User: What chemical problem does this site on the Gossypium SUMO-conjugating enzyme SCE1-like isoform X1 pose for a nanobody?

Target: MLQTNWEGGYFPLTLYFSEDYPSKPPKCKFPQSFFHPNVYPSGTICLSILNEDSGWRPAITVKQILVVIQDLLDARNAADPAQAEGYNILIHDADEYKRRVRLQAKQYPPLV

Starting nanobody: QVQLQESGGGLVQAGGSLRLTCALSERNLNAYVLGWFRQPPGKEREFVASLISRADITHYTDSVKGRFTISRDNAENTLYLQMNSLKTEDTAVYYCAAGFLNAGYSASDYTYWGQGTQVTVSS

Backbone model:
């Protein structure tokens, strides 16, 4: 289990490697119901490099995956949402979006 | 809102080289997948190359591998396409594009587009 920092929270990140790795990407998950427009309700992260039908390539390293996941958290993506709740709040009410992100981050302080 | 402007197109003889430049208004290029597409005469727009965030992940369509190089300069907010060993088949209008981090190799994945620059390769 890894941690990544977003908006003051430290969120657990789990990578699941199948027998077919590196031919197939790992499945990368945050906790179930993690609030982010590009994370499915299951916690599965929606990125092209994690999709074997889209941008996955066997040469992509775990370090590169972690860099892109961090950039995803910082960037927000409204073009292909993975969860309706996060997407709808993002496009309709930026202040509520910020509130929900901050509230979630308070639930995940650093493990010390 | 990201604005993109291509430059550097022109007429070049087969076997020659050309470098395309794309100026972007966005300062944080790490937030995007950056791409080059081209539209040959009478054909649909097709993927050429992409560059993903500070992870420096690149991909090229098979017909340009080894000949074209995508790169960026974050200080200048600039994306490049270096085209070497040009062939007449490379003749097209070239577009730069930016998409969010789930964008793949399809034009429909990309949100922001330049107006295009013509590249013509003569035999």
């Amino acid at each position: 289990m890894l941690q990544t920092n977003w908006e003051g929270g430290y969120f657990p990140l789990t990578l699941y490697f199948s027998e077919d790795y590196p031919s197939k990407p790992p499945k990368c998950k945050f906790p179930q119901s993690f609030f982010h427009p590009n994370v499915y309700p299951s916690g599965t992260i929606c990125l092209s490099i994690l999709n074997e039908d889209s941008g996955w390539r066997p040469a992509i390293t775990v370090k590169q995956i972690l860099v892109v996941i961090q950039d995803l958290l910082d960037a927000r993506n409204a073009a292909d949402p993975a969860q309706a709740e996060g997407y709808n709040i993002l496009i309709h009410d930026a202040d509520e979006y910020k509130r929900r992100v901050r509230l979630q981050a308070k639930q995940y302080p650093p493990l010390v | 809102q990201v604005q993109l402007q291509e430059s550097g197109g022109g007429l070049v003889q087969a076997g020659g080289s050309l470098r395309l430049t794309c100026a972007l208004s966005e300062r944080n290029l790490n937030a995007y997948v950056l791409g080059w597409f081209r539209q040959p005469p009478g054909k649909e727009r097709e993927f050429v190359a992409s560059l993903i965030s500070r992870a420096d992940i690149t991909h090229y369509t098979d017909s340009v591998k080894g000949r074209f190089t995508i790169s960026r300069d974050n200080a200048e907010n600039t994306l490049y396409l270096q085209m070497n060993s040009l062939k007449t088949e490379d003749t097209a209008v070239y577009y730069c594009a930016a998409g969010f981090l789930n964008a793949g190799y399809s034009a429909s994945d990309y949100t922001y587009w330049g107006q295009g620059t013509q590249v013509t390769v003569s035999s």

Advisor: A binder must cover hydrophobic side chains while satisfying the charges and exposed backbone beside them. A target helix places V67, V68 and L72 near acidic D71 and D74, and neighbouring loops present S48, N77 and D80. All structures and outcomes here are computed, and none has been confirmed by experiment. Numbering is sequential along each chain, without an antibody scheme.

User: What does I57R+G104S do to the starting template?

Advisor: It brings a large predicted loss. Binder I57 in CDR2 nestles against target I49, I60 and Q64, while G104 in CDR3 grazes target S48 and S54. The variant has no reliable pose. A charge may suit that largely hydrophobic patch poorly, but either change could be responsible.

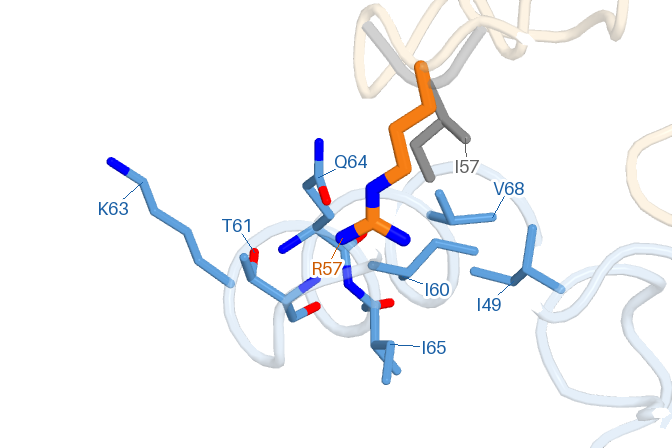
I57R is overlaid on the template's pose near target I49, I60 and Q64, with the old side chain gray, the new one orange and target residues blue. Each close-up shows one of several predicted models, with close polar atoms joined by dashes; the discussion ignores those that don't recur across predictions.

User: What about L101G in CDR3?

Advisor: This is expected to be a weaker binder. Leucine lies against target D71 and L72, whereas glycine hydrogen bonds through its backbone to target S48. New bonds elsewhere, to the backbone of target S54 and G55, apparently cannot repay the lost packing.

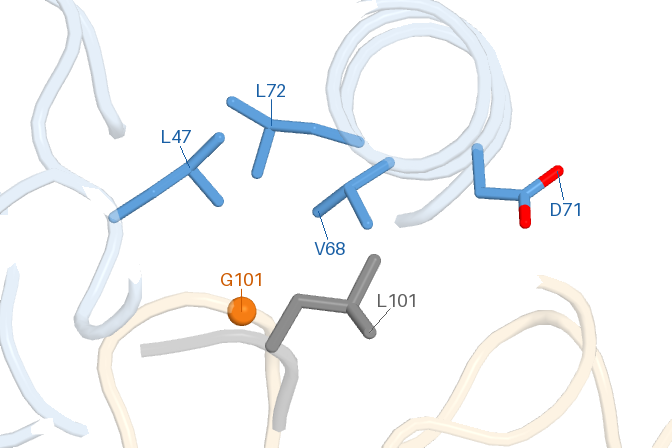
L101G is shown with target L47, V68, D71 and L72.

User: How does R54Y+T58Y+N102R fare?

Advisor: The predicted loss is large. In the template, R54 forms a salt bridge with target D71, T58 skims target R57, and N102 hydrogen bonds to target D80. The variant cannot be placed confidently, so removing the salt bridge is only one possible cause.

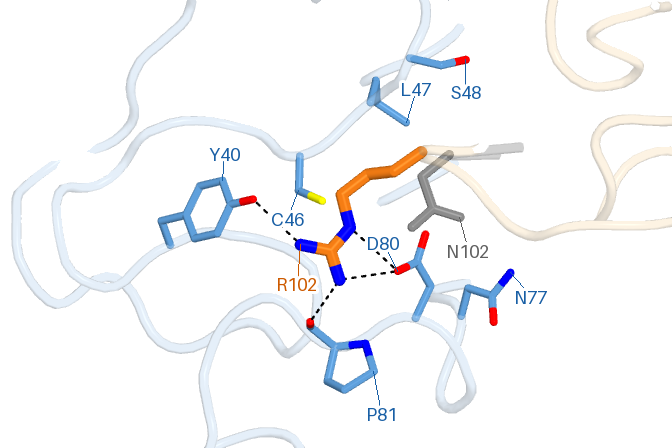
N102R is shown near target C46, S48 and D80.

User: And S53I+I57F+L101A?

Advisor: Expect a much weaker binder. These changes remove the binder hydroxyl available to target D71, put a ring where isoleucine meets target I49 and I60, and shorten the leucine against target L72. No dependable pose emerges to separate their effects.

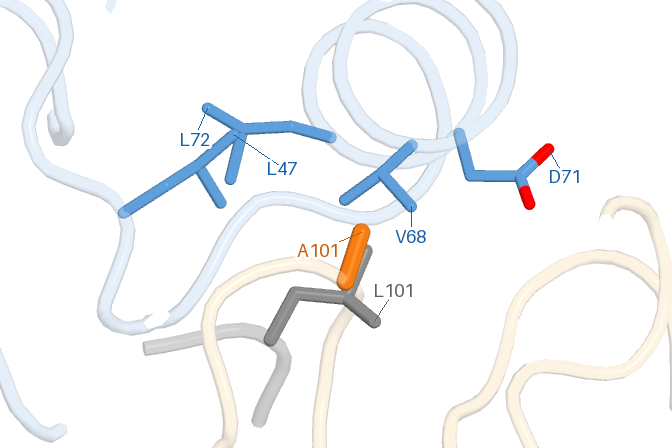
L101A appears beside target V68, D71 and L72.

User: What happens with I52V+I57Q?

Advisor: A large loss is predicted. Binder I52 rests on target V68, and valine shortens its reach, while glutamine brings a polar amide to position 57. Poorer hydrophobic cover is a plausible cause, although the variant's placement is uncertain.

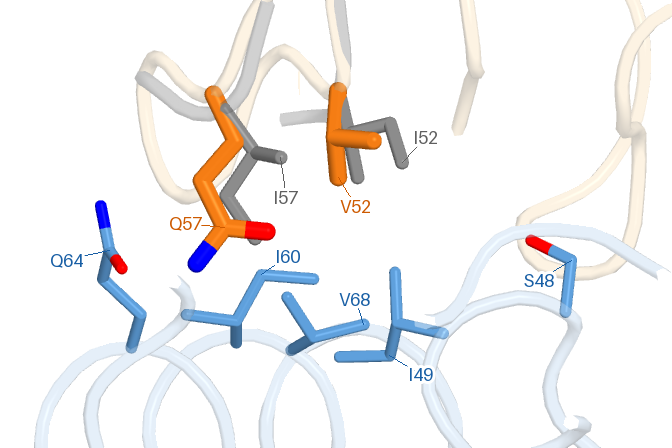
I57Q+I52V is overlaid on the template's pose near target I49, I60 and V68.

User: What comes of I52S+H59Y+F100L?

Advisor: This is expected to bind much more weakly. The template sets I52 against target V68, H59 against target R57, and F100 against target N77 and A79. With all of them changed and no trustworthy pose, the cause stays unresolved.

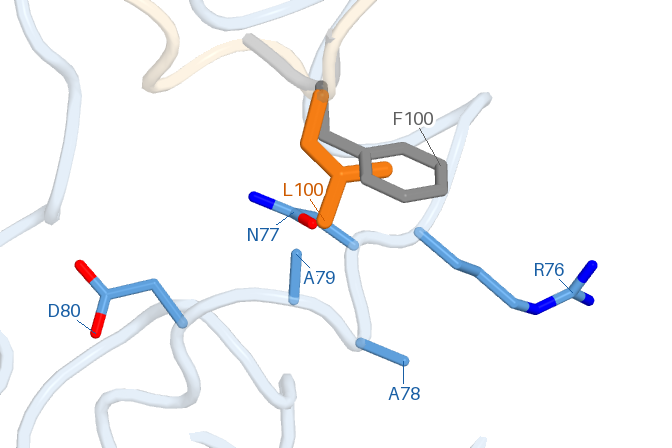
F100L is overlaid on the template's pose beside target N77, A79 and D80.

User: How about F100H?

Advisor: Predicted binding is about level, so the template stays. In this CDR3 position, histidine keeps contact with target N77 and trades packing on target A79 for hydrogen bonds to target N38 and the N77 backbone. The exchange seems to break even.

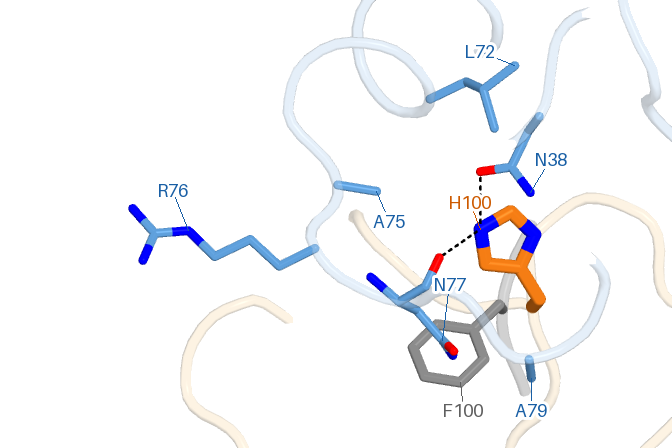
F100H is shown among target N38, N77 and A79.

User: And F100S?

Advisor: It gives a predicted gain and becomes the template. Serine only brushes target N77, A79 and D80, but binder N102 now packs against target L47 and hydrogen bonds to the target S48 backbone. Removing the ring may let the rest of CDR3 settle more favorably.

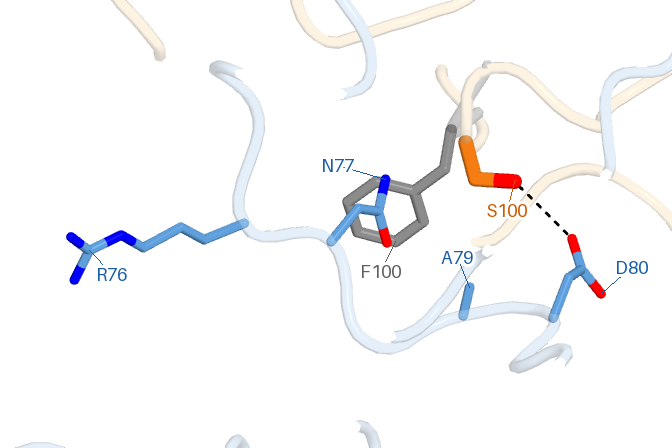
F100S is shown with target N77, A79 and D80.

User: What does I57W+T58E+G104V do?

Advisor: It causes a large predicted loss. Binder I57 occupies the patch at target I49 and I60, the T58 backbone bonds to target R57, and G104 lies near target S48. Tryptophan or valine might crowd these places, but there is no credible pose to confirm it.

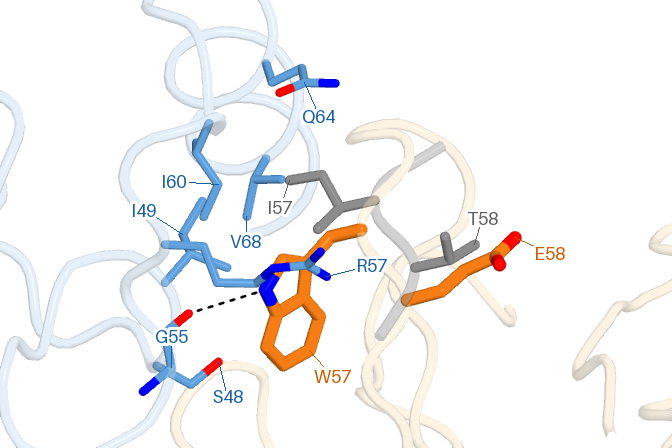
I57W+T58E appears with target I49, R57, I60 and Q64.

User: What about V33I+N102Q+Y105F?

Advisor: This is expected to be a stronger binder, and all three changes enter the template. Binder Q102, longer than asparagine, exchanges contacts with target L47 and S48 for target N38 and C46, bonding to the C46 backbone while still touching D80. Binder F105 meets target S54 where tyrosine meets G55, and I33 in CDR1 hardly reaches target S48.

Elsewhere, binder R54 and H59 gain bonds to the backbone of target V67 and G55, respectively, while binder I52 leaves target V68. Glutamine's reach may help, but this trial does not isolate it.

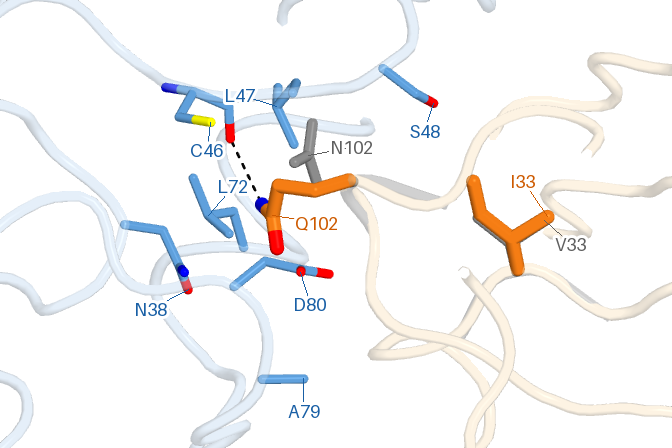
N102Q+V33I is shown with target N38, C46, S48 and D80.

User: How does N30Y+A103V compare?

Advisor: The prediction is essentially unchanged, and neither change is kept. Binder Y30 touches target D71 less than asparagine does. Position 103 bonds to target S48 through its backbone, which valine preserves, perhaps explaining the tolerance.

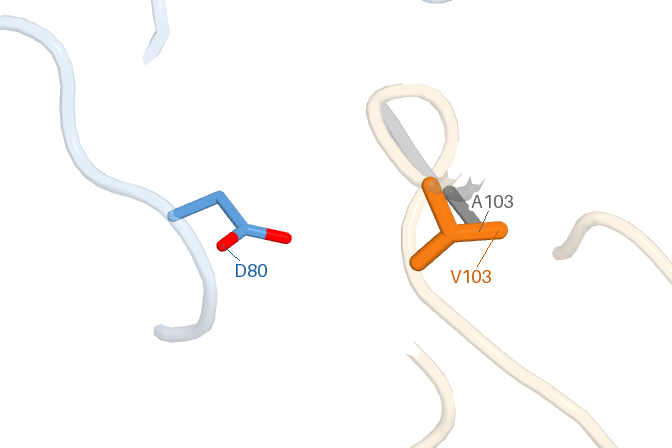
A103V is shown near target D80.

User: And S100E?

Advisor: A much weaker binder is predicted. In the current template, S100 hydrogen bonds to target D80. Glutamate instead packs along target N77, A78 and A79 and bonds to backbone there, while binder Q102 loses its bond to target C46 and its packing on D80. A longer, acidic side chain near an aspartate may unsettle the loop despite making contacts of its own.

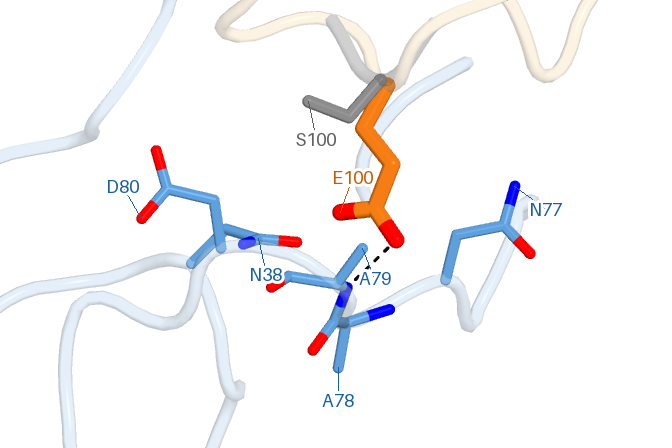
S100E appears beside target N77, A78, A79 and D80.

User: What follows from R54A+I57V?

Advisor: A predicted loss follows. Alanine gives up the salt bridge to target D71 and the bond to the V67 backbone. Valine still touches target I60 and Q64 but falls short of I49. Both side chains lose reach, and either could account for the result.

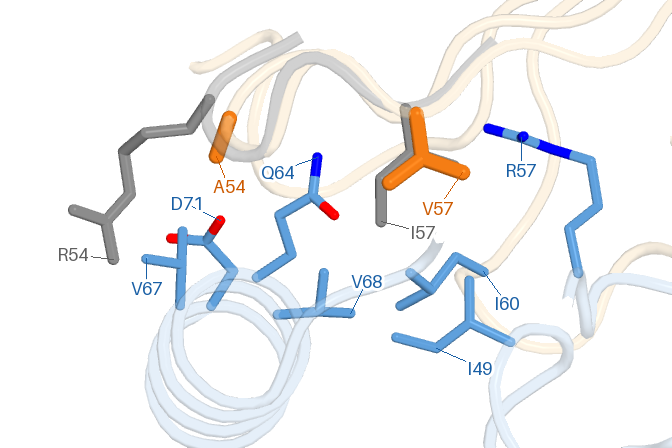
I57V+R54A is shown with target I49, I60, V67 and D71.

User: What about N30F+I57W+F105S?

Advisor: Predicted binding falls sharply. The changes alter the binder's partners for target D71, the I49 and I60 patch, and S54, and leave the pose undetermined. Tryptophan may be too bulky at 57, though it again comes with other changes.

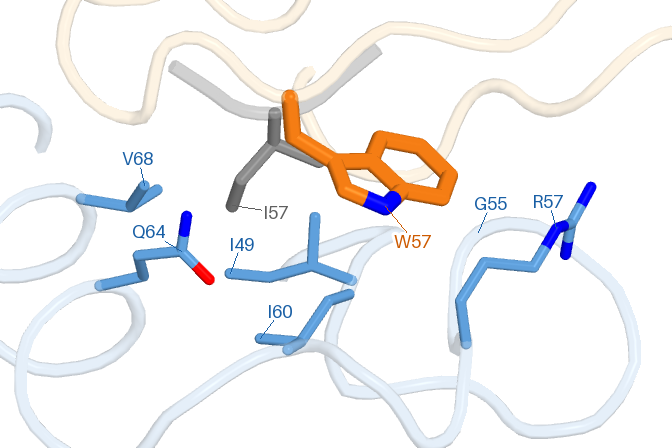
I57W is shown among target I49, I60 and Q64.

User: How does H59Y+S100F fare?

Advisor: It is expected to be a weaker binder. Tyrosine retains histidine's contacts with target G55 and R57. Phenylalanine replaces serine's bond to target D80 with packing on N77 and A79, and binder I57 slips off target I49. The earlier F100S trial makes the restored ring the likelier cause.

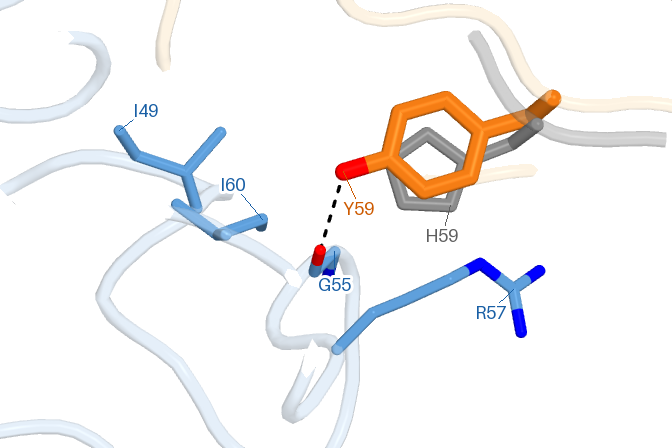
H59Y appears with target G55 and R57.

User: What does N30K+A31T do in CDR1?

Advisor: The pair yields a predicted gain and joins the template. Lysine keeps the contact with target D71 and adds a salt bridge to D74, while threonine touches target D74 as well as A75. Binder S100 also picks up target N77, and binder L101 shifts from target D71 to V68. Matching the helix's negative charge plausibly helps, though threonine may contribute too.

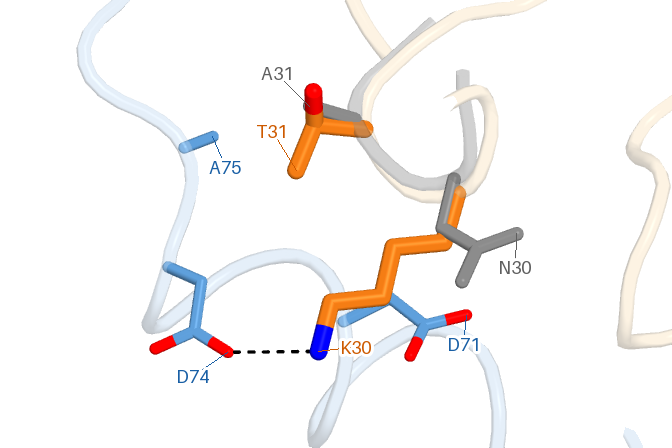
A31T+N30K is shown with target D71, D74 and A75.

User: And T31S+S100F+Q102N?

Advisor: The result is a large predicted loss. Binder S31 no longer reaches target D74, and F100 lacks the bond to target D80. The shorter N102 loses target N38 and bonds to the backbone of D80 instead of C46. These costs may add up.

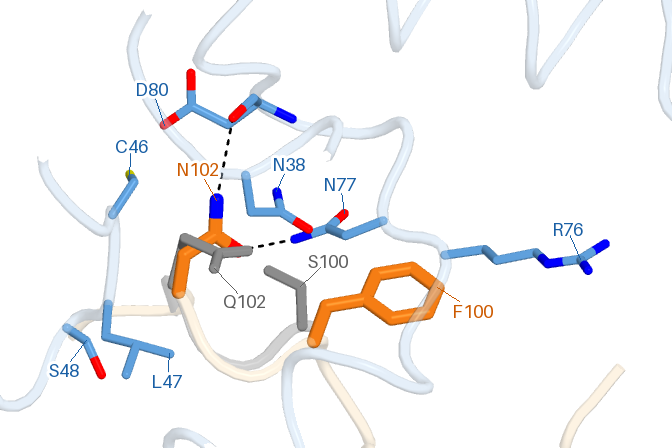
Q102N+S100F appears among target N38, C46, N77 and D80.

User: What happens with S100R+F105L?

Advisor: This is expected to be a far weaker binder. Arginine touches target N77 but loses the bond to D80 and forms no salt bridge, despite the opposite charges. Leucine scarcely meets target S54, and binder H59 and Q102 lose packing on target G55 and N38, respectively. Bulk at 100, the missing ring at 105, or both may be responsible.

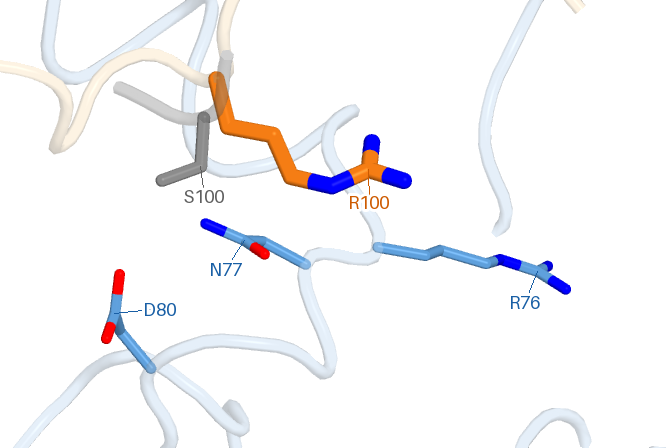
S100R is shown beside target R76, N77 and D80.

User: Which design is best overall?

Advisor: The template carrying N30K+A31T+V33I+F100S+N102Q+Y105F is expected to be a much stronger binder than the start, and its interface is modelled with confidence.

Final nanobody: QVQLQESGGGLVQAGGSLRLTCALSERNLKTYILGWFRQPPGKEREFVASLISRADITHYTDSVKGRFTISRDNAENTLYLQMNSLKTEDTAVYYCAAGSLQAGFSASDYTYWGQGTQVTVSS

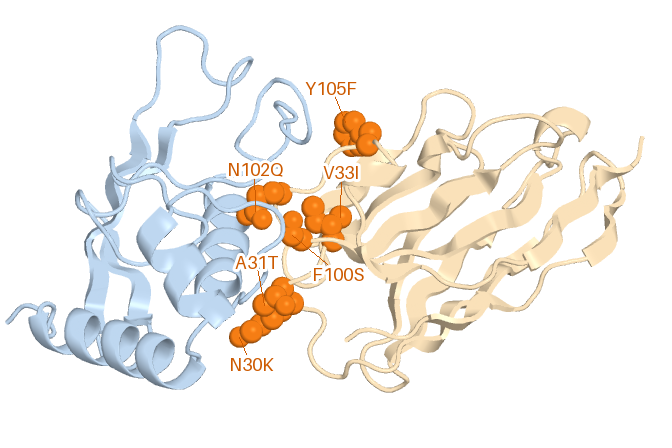
The whole final complex shows the target in pale blue and the binder in pale orange, with side chains that differ from the start as orange spheres.

User: What does this target want from a binder?

Advisor: Along the helix, the predictions favor positive charges facing the acids, with binder K30 at target D74 and binder R54 at target D71. Binder T31 packs alongside. They also favor aliphatic side chains on the hydrophobic surface: binder I57 against target I49 and I60, and binder L101 against target L47, V68 and L72.

At the loops, they favor a small serine at binder position 100, a long neutral amide at 102 reaching target N38 and C46, and perhaps an aromatic ring at 105. Binder H59 bonds to target G55, and the backbones of binder A55, T58, L101 and A103 supply further hydrogen bonds.

They disfavor bulky or charged residues at 100 and removing the leucine side chain at 101. Every replacement of I57 also accompanies a predicted loss, though always with other changes. Only positions 100 and 101 are changed alone, so the other preferences are less certain.